# Fitting a nanobody to the helical face of a DUF4440 protein

How do you cover exposed leucines while satisfying the polar side chains around them? That was the problem at this site on a bacterial DUF4440 domain-containing protein, where helices carried leucines and a tyrosine among glutamines and charged residues. Burying nonpolar surface generally helps, but burying an amide without a hydrogen-bond partner has a cost.

Target sequence: MHSDTVKQQLIQLEQLLVQPATRLSAELLNRYLADDFYEIGASGRCFGKADVLERQPTEAPPVITQQDFECRVLADGLAQLTYRATIQRADDNSPSYSVRSSLYRFDGEKWQMVFHQGTACNPF

Starting nanobody: QLQLVESGGGLVQAGGSMRLSCAASGTIRFYEMGWHRQAPGKQRELVAKIFIGEIDYDDSVKGRFTISRDNTKNTVYLQMNSLKVEDTAVYYCAALDIVKNKKLYWGQGTQVTVSS

The predicted pose of the binder on its target:
């Protein structure tokens, strides 16, 4: 395989962006989040790129598991990735479950996340 | 302690083609993989690198060389076409741990010799 498909590339980016070390890396976040990035958390709180870049390290970052990825190419250079996530926090034995949607835009060189939204759901 | 093993080097006539392979001892999914080369009496230089869908080539090889990766086989490749005598060098596989520790791993290198 000479290169990954769009779906495979976006899955890899989504997985990269949830890694604890990535979440603390201004270099990687600046590269893979669009300047107009916007997020709606599962709680309904809204965040911009500046909020993500200002995050402080946590002693015990949550474990995030992602599954059931689907990818829709919506237009040339614009794609949507959807999946299900489980978030296990260090101080909580009860994981949270959500469905996730991310929009990605190609800038001529690379894909960047422009939007992310989580919606709480029943366990799966 | 990722280990990299190159193969596919040797002697080739100018204008010919050769494919290098680099097998990694573990997953390369979040590594920036690359090929570098060092000609006699010169410093080691980047030839090509790949991270996810992002690829970069040195201008001297653009259009002639193709880097690719297969994450399921933990392998990265360099297809070299239209080879020139000036492509003669030892070629090294490199892996940069982009996510965790930024550690750079090198293979032992494979000799490519292009004869006229």
């Amino acid at each position: 395989m000479h290169s990954d498909t769009v779906k495979q590339q976006l899955i890899q980016l989504e997985q990269l962006l949830v890694q604890p070390a990535t979440r603390l890396s201004a270099e990687l976040l600046n590269r893979y989040l669009a300047d107009d990035f916007y997020e709606i958390g599962a709680s309904g709180r809204c965040f911009g790129k500046a909020d993500v870049l200002e995050r402080q390290p946590t002693e015990a970052p949550p474990v995030i598991t992602q599954q059931d990825f689907e990818c829709r190419v919506l237009a040339d250079g614009l794609a949507q990735l959807t999946y299900r996530a489980t978030i296990q926090r260090a101080d909580d034995n009860s994981p949270s479950y959500s469905v996730r949607s991310s929009l990605y835009r190609f800038d001529g060189e690379k894909w960047q996340m422009v939007f992310h939204q989580g919606t709480a759901c029943n366990p799966f | 302690q990722l280990q990299l093993v190159e193969s596919g080097g040797g002697l080739v006539q100018a204008g010919g083609s050769m494919r290098l392979s680099c097998a990694a001892s573990g997953t390369i999914r979040f590594y920036e993989m690359g090929w570098h080369r060092q000609a006699p009496g010169k410093q080691r230089e980047l030839v090509a690198k790949i991270f996810i869908g992002e690829i970069d080539y040195d201008d001297s090889v653009k259009g002639r060389f193709t880097i690719s990766r297969d994450n399921t086989k933990n392998t990265v490749y360099l297809q070299m076409n239209s080879l020139k005598v000036e492509d003669t060098a030892v070629y090294y596989c490199a892996a940069l741990d982009i996510v965790k520790n930024k550690k750079l791993y090198w293979g032992q290198g494979t000799q490519v010799t292009v004869s006229s």

All structures here were predicted, and every binding outcome was inferred from them without measurement. Numbering runs sequentially along each chain, not by an antibody scheme.

Initially, the binder's CDR1 laid F30 against target Q15, L16 and Q19. In CDR2, F51 covered target L16 and Y32, I52 met target Q9, Q12 and L13, and E54 formed a salt bridge with target R31 and a hydrogen bond to target Y32. Each variant was built on the best design so far, the current lead, and all replacements were in the binder.

## K100Y

The K100Y variant was predicted to perform better than the starting design. The CDR3 lysine had only grazed target A21, whereas tyrosine rested against it and hydrogen-bonded to target Q19. A ring tipped with a hydroxyl plausibly suited this pairing of methyl group and amide. Binder R29 also gained a hydrogen bond to target Q15, and this variant became the current lead.

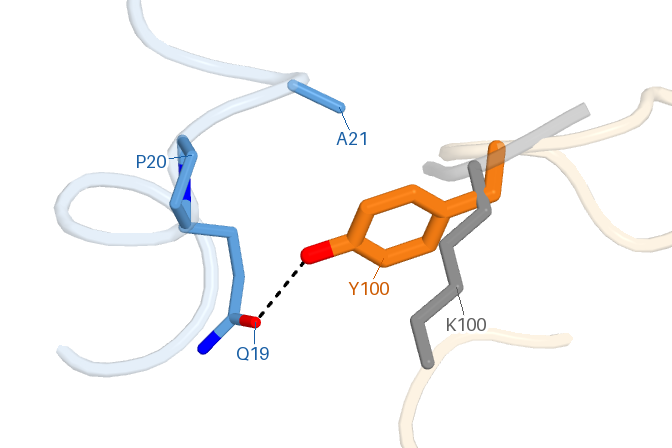
K100Y beside target Q19, P20 and A21, with the old side chain gray, the new one orange and target residues blue. Dashes in these pictures mark polar contacts in a single prediction; the text counts only contacts that most of the models share.

## F30Y, F51V and G53V

After F30Y, F51V and G53V, predicted affinity was far lower. No reliable pose emerged, so any explanation is tentative. Valine at 51 may have uncovered target L16 and Y32, but the new hydroxyl at 30 or added bulk near target Q9 could also have contributed.

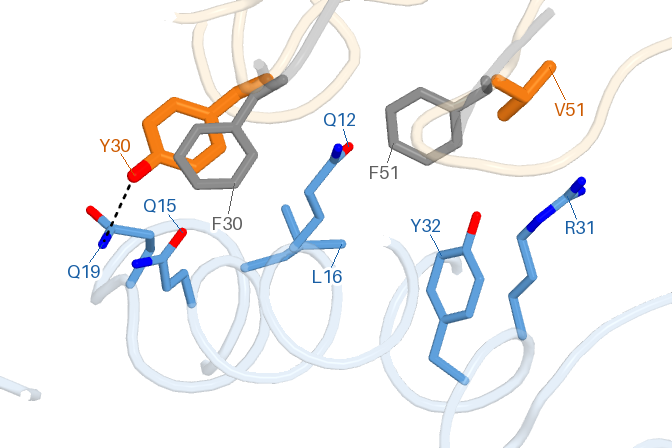
F30Y and F51V among target Q15, L16, Q19 and Y32.

## G53H, V99T and Y100S

Modeling suggested that G53H, V99T and Y100S cost the binder a great deal of affinity. Its placement became uncertain. Serine probably lacked tyrosine's reach toward target Q19, while threonine added polarity where V99 had brushed target L16 and L28, and histidine needed much more room than glycine.

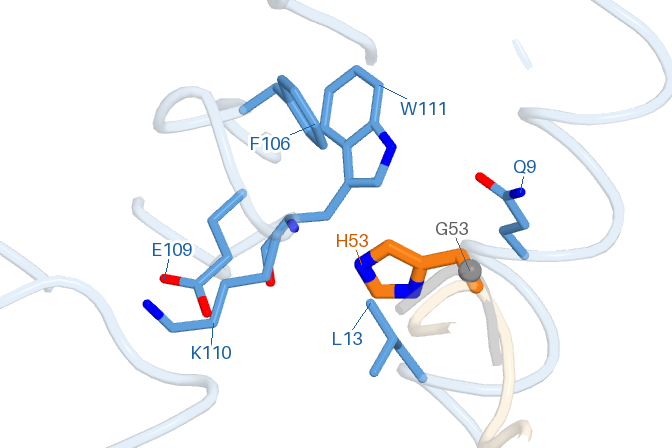
G53H near target Q9, F106, E109 and W111.

## F30L, I55P and Y100G

Per the model, F30L, I55P and Y100G probably lowered affinity sharply. Both rings contacting target Q19 were gone, and the complex could not be placed confidently. Binder I55 had made no lasting contact, although proline there might have distorted CDR2.

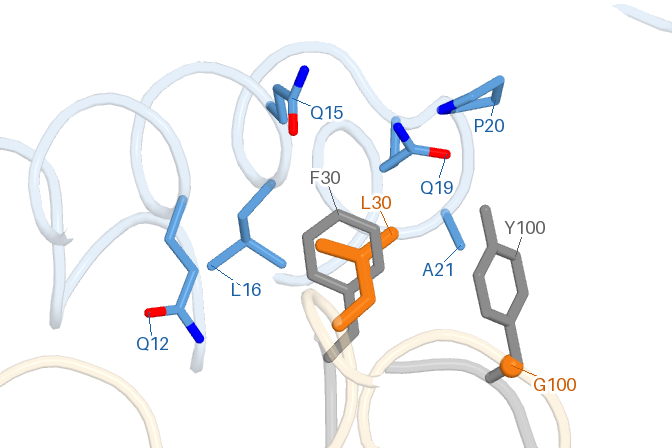
F30L and Y100G with target Q15, L16, Q19 and A21.

## R29Q and F30I

With R29Q and F30I, the binder was expected to lose affinity relative to the current lead. Q29 kept the hydrogen bonds to target Q12 and Q15 but lost arginine's packing against the former. I30 retained target Q19 while giving up Q15 and L16. New framework contacts from binder R69 and D70 to target S3 apparently did not compensate.

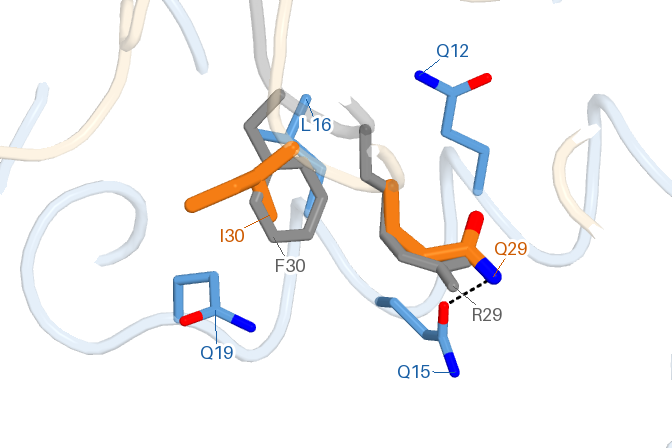
R29Q and F30I facing target Q12, Q15, L16 and Q19.

## R29L, Y100G and N101S

The R29L, Y100G and N101S variant performed far worse than the current lead in the prediction. L29 still leaned on target Q12 but lost the hydrogen bonds to target Q12 and Q15. G100 surrendered the tyrosine's contacts, and position 101 made no steady contact before or after. Leaving target glutamines without partners may have contributed.

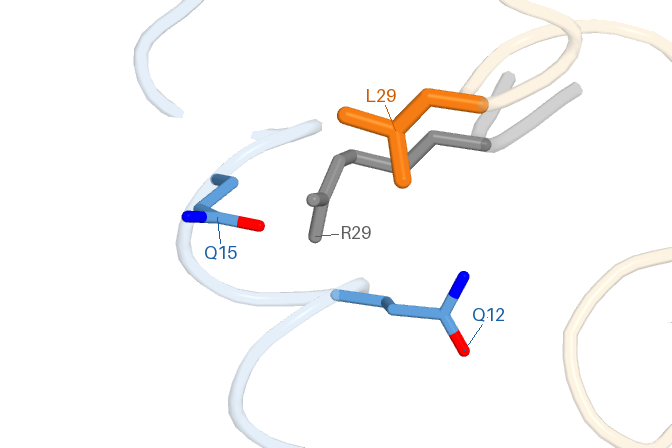
R29L beside target Q12 and Q15.

## R29Q and N101T

After R29Q and N101T, computed affinity was higher, and both were carried forward. Q29 preserved the hydrogen bond to target Q15 but lost the contacts with target Q12. T101, like the asparagine before it, had no persistent target contact. The contacts did not explain this gain, and neither replacement was tested alone.

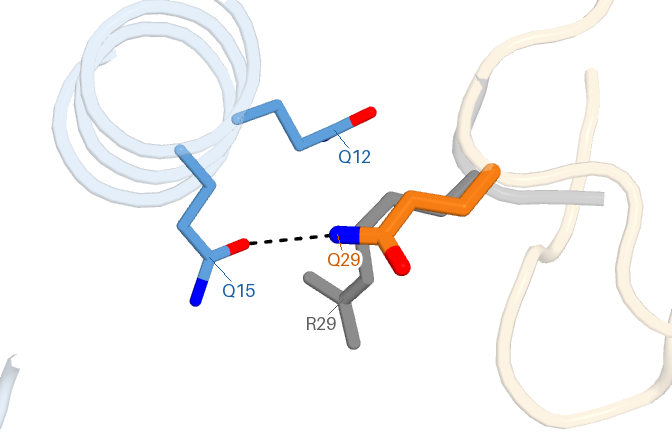
R29Q with target Q12 and Q15.

## F30I, I98L and Y100K

Modeling indicated a large affinity loss upon F30I, I98L and Y100K. I30 again lost target Q15 and L16, while the restored lysine dropped the bond to target Q19 and merely skimmed A21. Position 98 stayed in glancing contact with target L28. Extra contacts from binder Q29, I52 and V99 seemed insufficient to offset the losses.

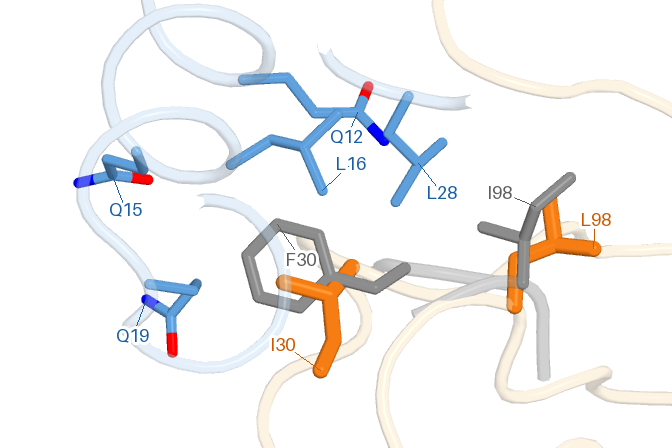
F30I and I98L near target Q15, L16, Q19 and L28.

## F30I and Y100I

According to the model, F30I with Y100I probably reduced affinity severely. There was no dependable pose to inspect. An isoleucine side chain at 100 could not reproduce the hydrogen bond to target Q19, though the loss of the F30 ring may also have mattered.

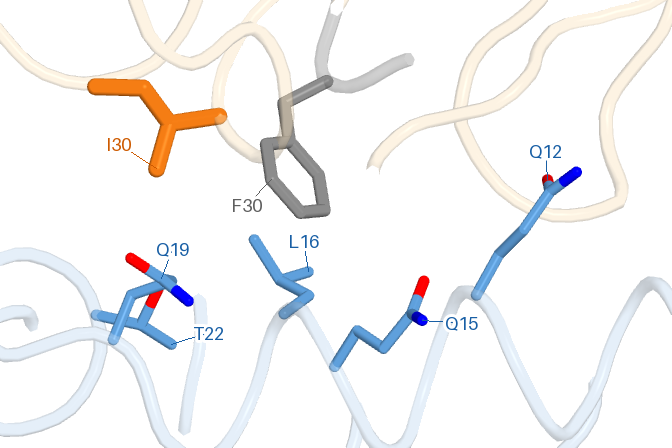
F30I among target Q15, L16, Q19 and T22.

## I98V

After I98V, the binder showed roughly the same predicted affinity as the current lead, which stayed in place. Both side chains only brushed target L28, consistent with a peripheral CDR3 position. Binder N71 lost its hydrogen bond to target Q12 without an evident penalty.

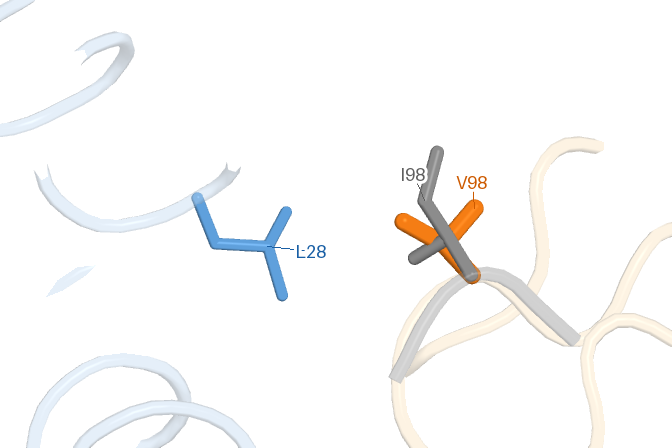
I98V beside target L28.

## F30N and Y100N

The F30N and Y100N variant was predicted to perform worse than the current lead. N30 hydrogen-bonded to target Q19 but gave up phenylalanine's packing, and N100 hardly reached target Q19 and A21. Pairing amides apparently could not replace what the two rings had supplied, even with binder Q29 regaining its backbone hydrogen bond to target Q12.

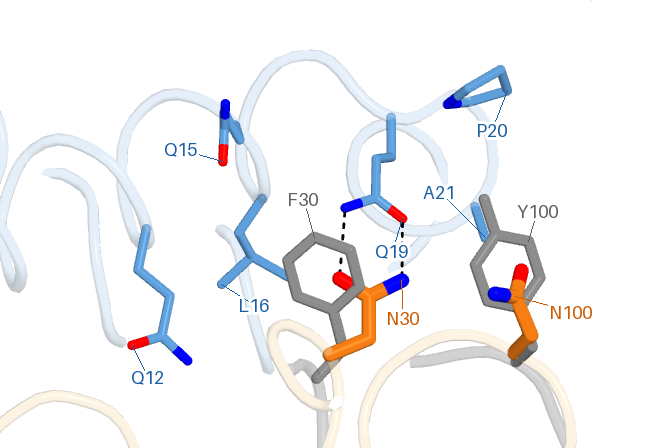
F30N and Y100N around target Q15, L16, Q19 and A21.

## I52L, E54W and Y100N

After I52L, E54W and Y100N, modeled affinity was much lower. No trustworthy pose remained. Tryptophan could not maintain the salt bridge to target R31, leucine changed the shape presented to target Q9, Q12 and L13, and asparagine removed the ring at 100. Any of these could have been responsible.

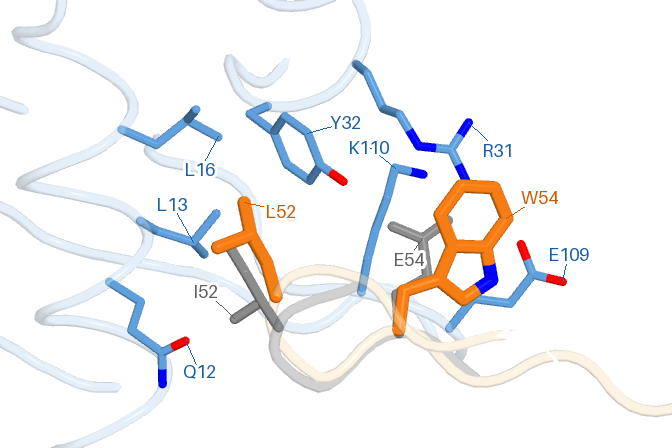
E54W and I52L laid onto the earlier design's pose, near target L13, R31, Y32 and K110.

## F30Y, V99F and Y100I

Modeling pointed to a steep affinity loss upon F30Y, V99F and Y100I. The binder had no convincing placement. Phenylalanine might have crowded the space near target A21, T22 and L28, but both residues packed against target Q19 changed too.

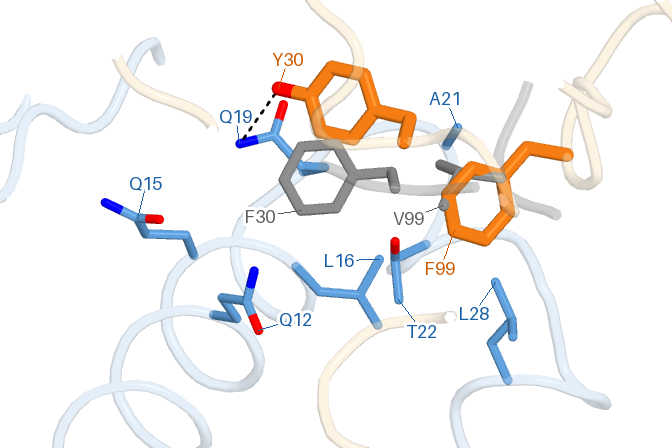
F30Y and V99F with target L16, Q19, A21, T22 and L28.

## F51V and I52T

Per the model, F51V and I52T probably weakened binding greatly. Although no secure pose emerged, the original pair had covered target L13, L16 and Y32. Shrinking one side chain and making its neighbor polar likely undermined that hydrophobic patch.

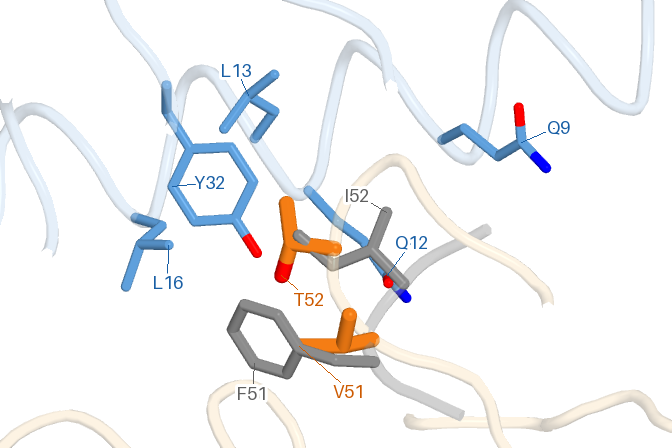
F51V and I52T facing target Q9, Q12, L13, L16 and Y32.

## Q29F, Y100G and L104E

With Q29F, Y100G and L104E, the binder was expected to fall far below the current lead in affinity. Its pose was unresolved. The replacements removed hydrogen-bond partners for target Q15 and Q19, while any effect at 104, previously without steady target contact, may have been indirect.

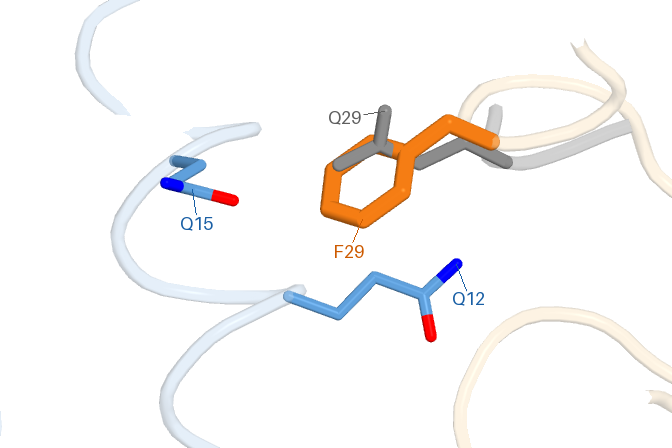
Q29F next to target Q12 and Q15.

## F30I, G53A and D56E

The F30I, G53A and D56E variant was predicted to outperform the current lead and took its place. The pose shifted. I30 packed only against target Q19, A53 added light contacts with target F106, E109 and W111, and position 56 still made no steady contact.

Elsewhere, binder I52 reached target Y32, D70 hydrogen-bonded to target Q8, and Q29 recovered its backbone hydrogen bond to target Q12. Since F30I had previously appeared only in losing variants, its companions or the new seating may have offset the reduced packing, though no single replacement could be credited.

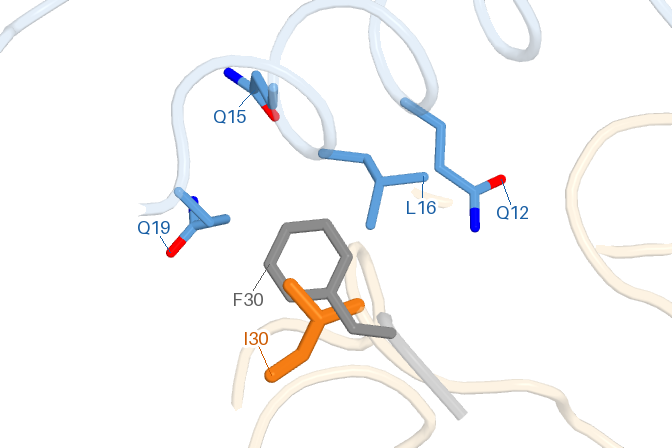
F30I alongside target Q12, Q15, L16 and Q19.

## I30L and I98V

After I30L and I98V, predicted affinity was higher, and both were kept. L30 retained target Q19 and recovered packing against target L16, perhaps because leucine branches farther from the backbone. V98 picked up a faint contact with target L28. The earlier neutral result for I98V hinted at a role for L30, but that test preceded the pose shift.

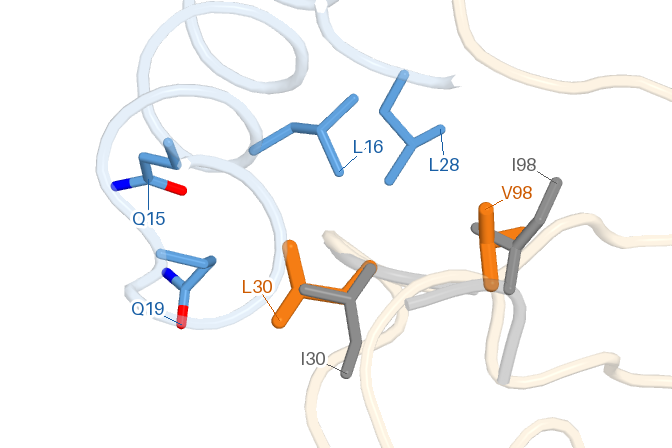
I30L and I98V with target Q15, L16, Q19 and L28.

## What this target wants from a binder

The last variant was the best overall, with a confident modeled interface and far better predicted binding than the start. It carried R29Q, F30L, G53A, D56E, I98V, K100Y and N101T.

Final sequence: QLQLVESGGGLVQAGGSMRLSCAASGTIQLYEMGWHRQAPGKQRELVAKIFIAEIEYDDSVKGRFTISRDNTKNTVYLQMNSLKVEDTAVYYCAALDVVYTKKLYWGQGTQVTVSS

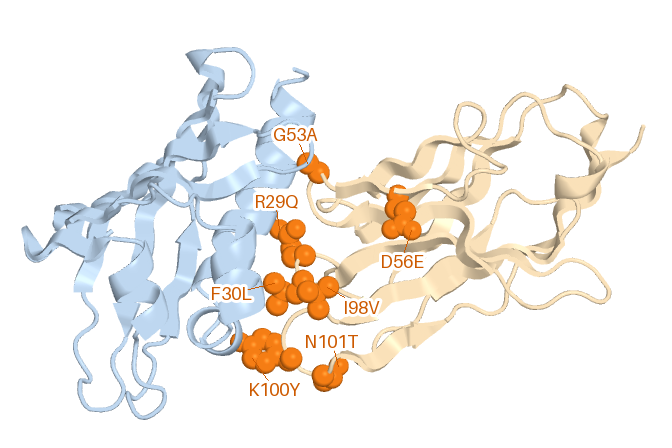
The final complex, with the target pale blue, the binder pale orange and side chains differing from the start as orange spheres.

The predictions favored a hydrophobic center, with binder L30 and F51 over target L16 and binder I52 against target L13 and Y32. Around it they favored polar partners: binder Q29 for target Q12 and Q15, E54 for target R31 and Y32, and framework D70 and N71 for target Q8 and Q12. Tyrosine at binder position 100 had the clearest support, improving the prediction on its own while offering a ring to target A21 and a hydrogen bond to target Q19.

They disfavored variants that replaced Y100, trimmed the F51 and I52 pair, removed the E54 charge or put a hydrophobic residue at 29, although all those warnings came from combined replacements. Position 30 appeared to depend on context, with phenylalanine serving the earlier leads and leucine the last, so the predictions favored choosing that side chain together with the pose.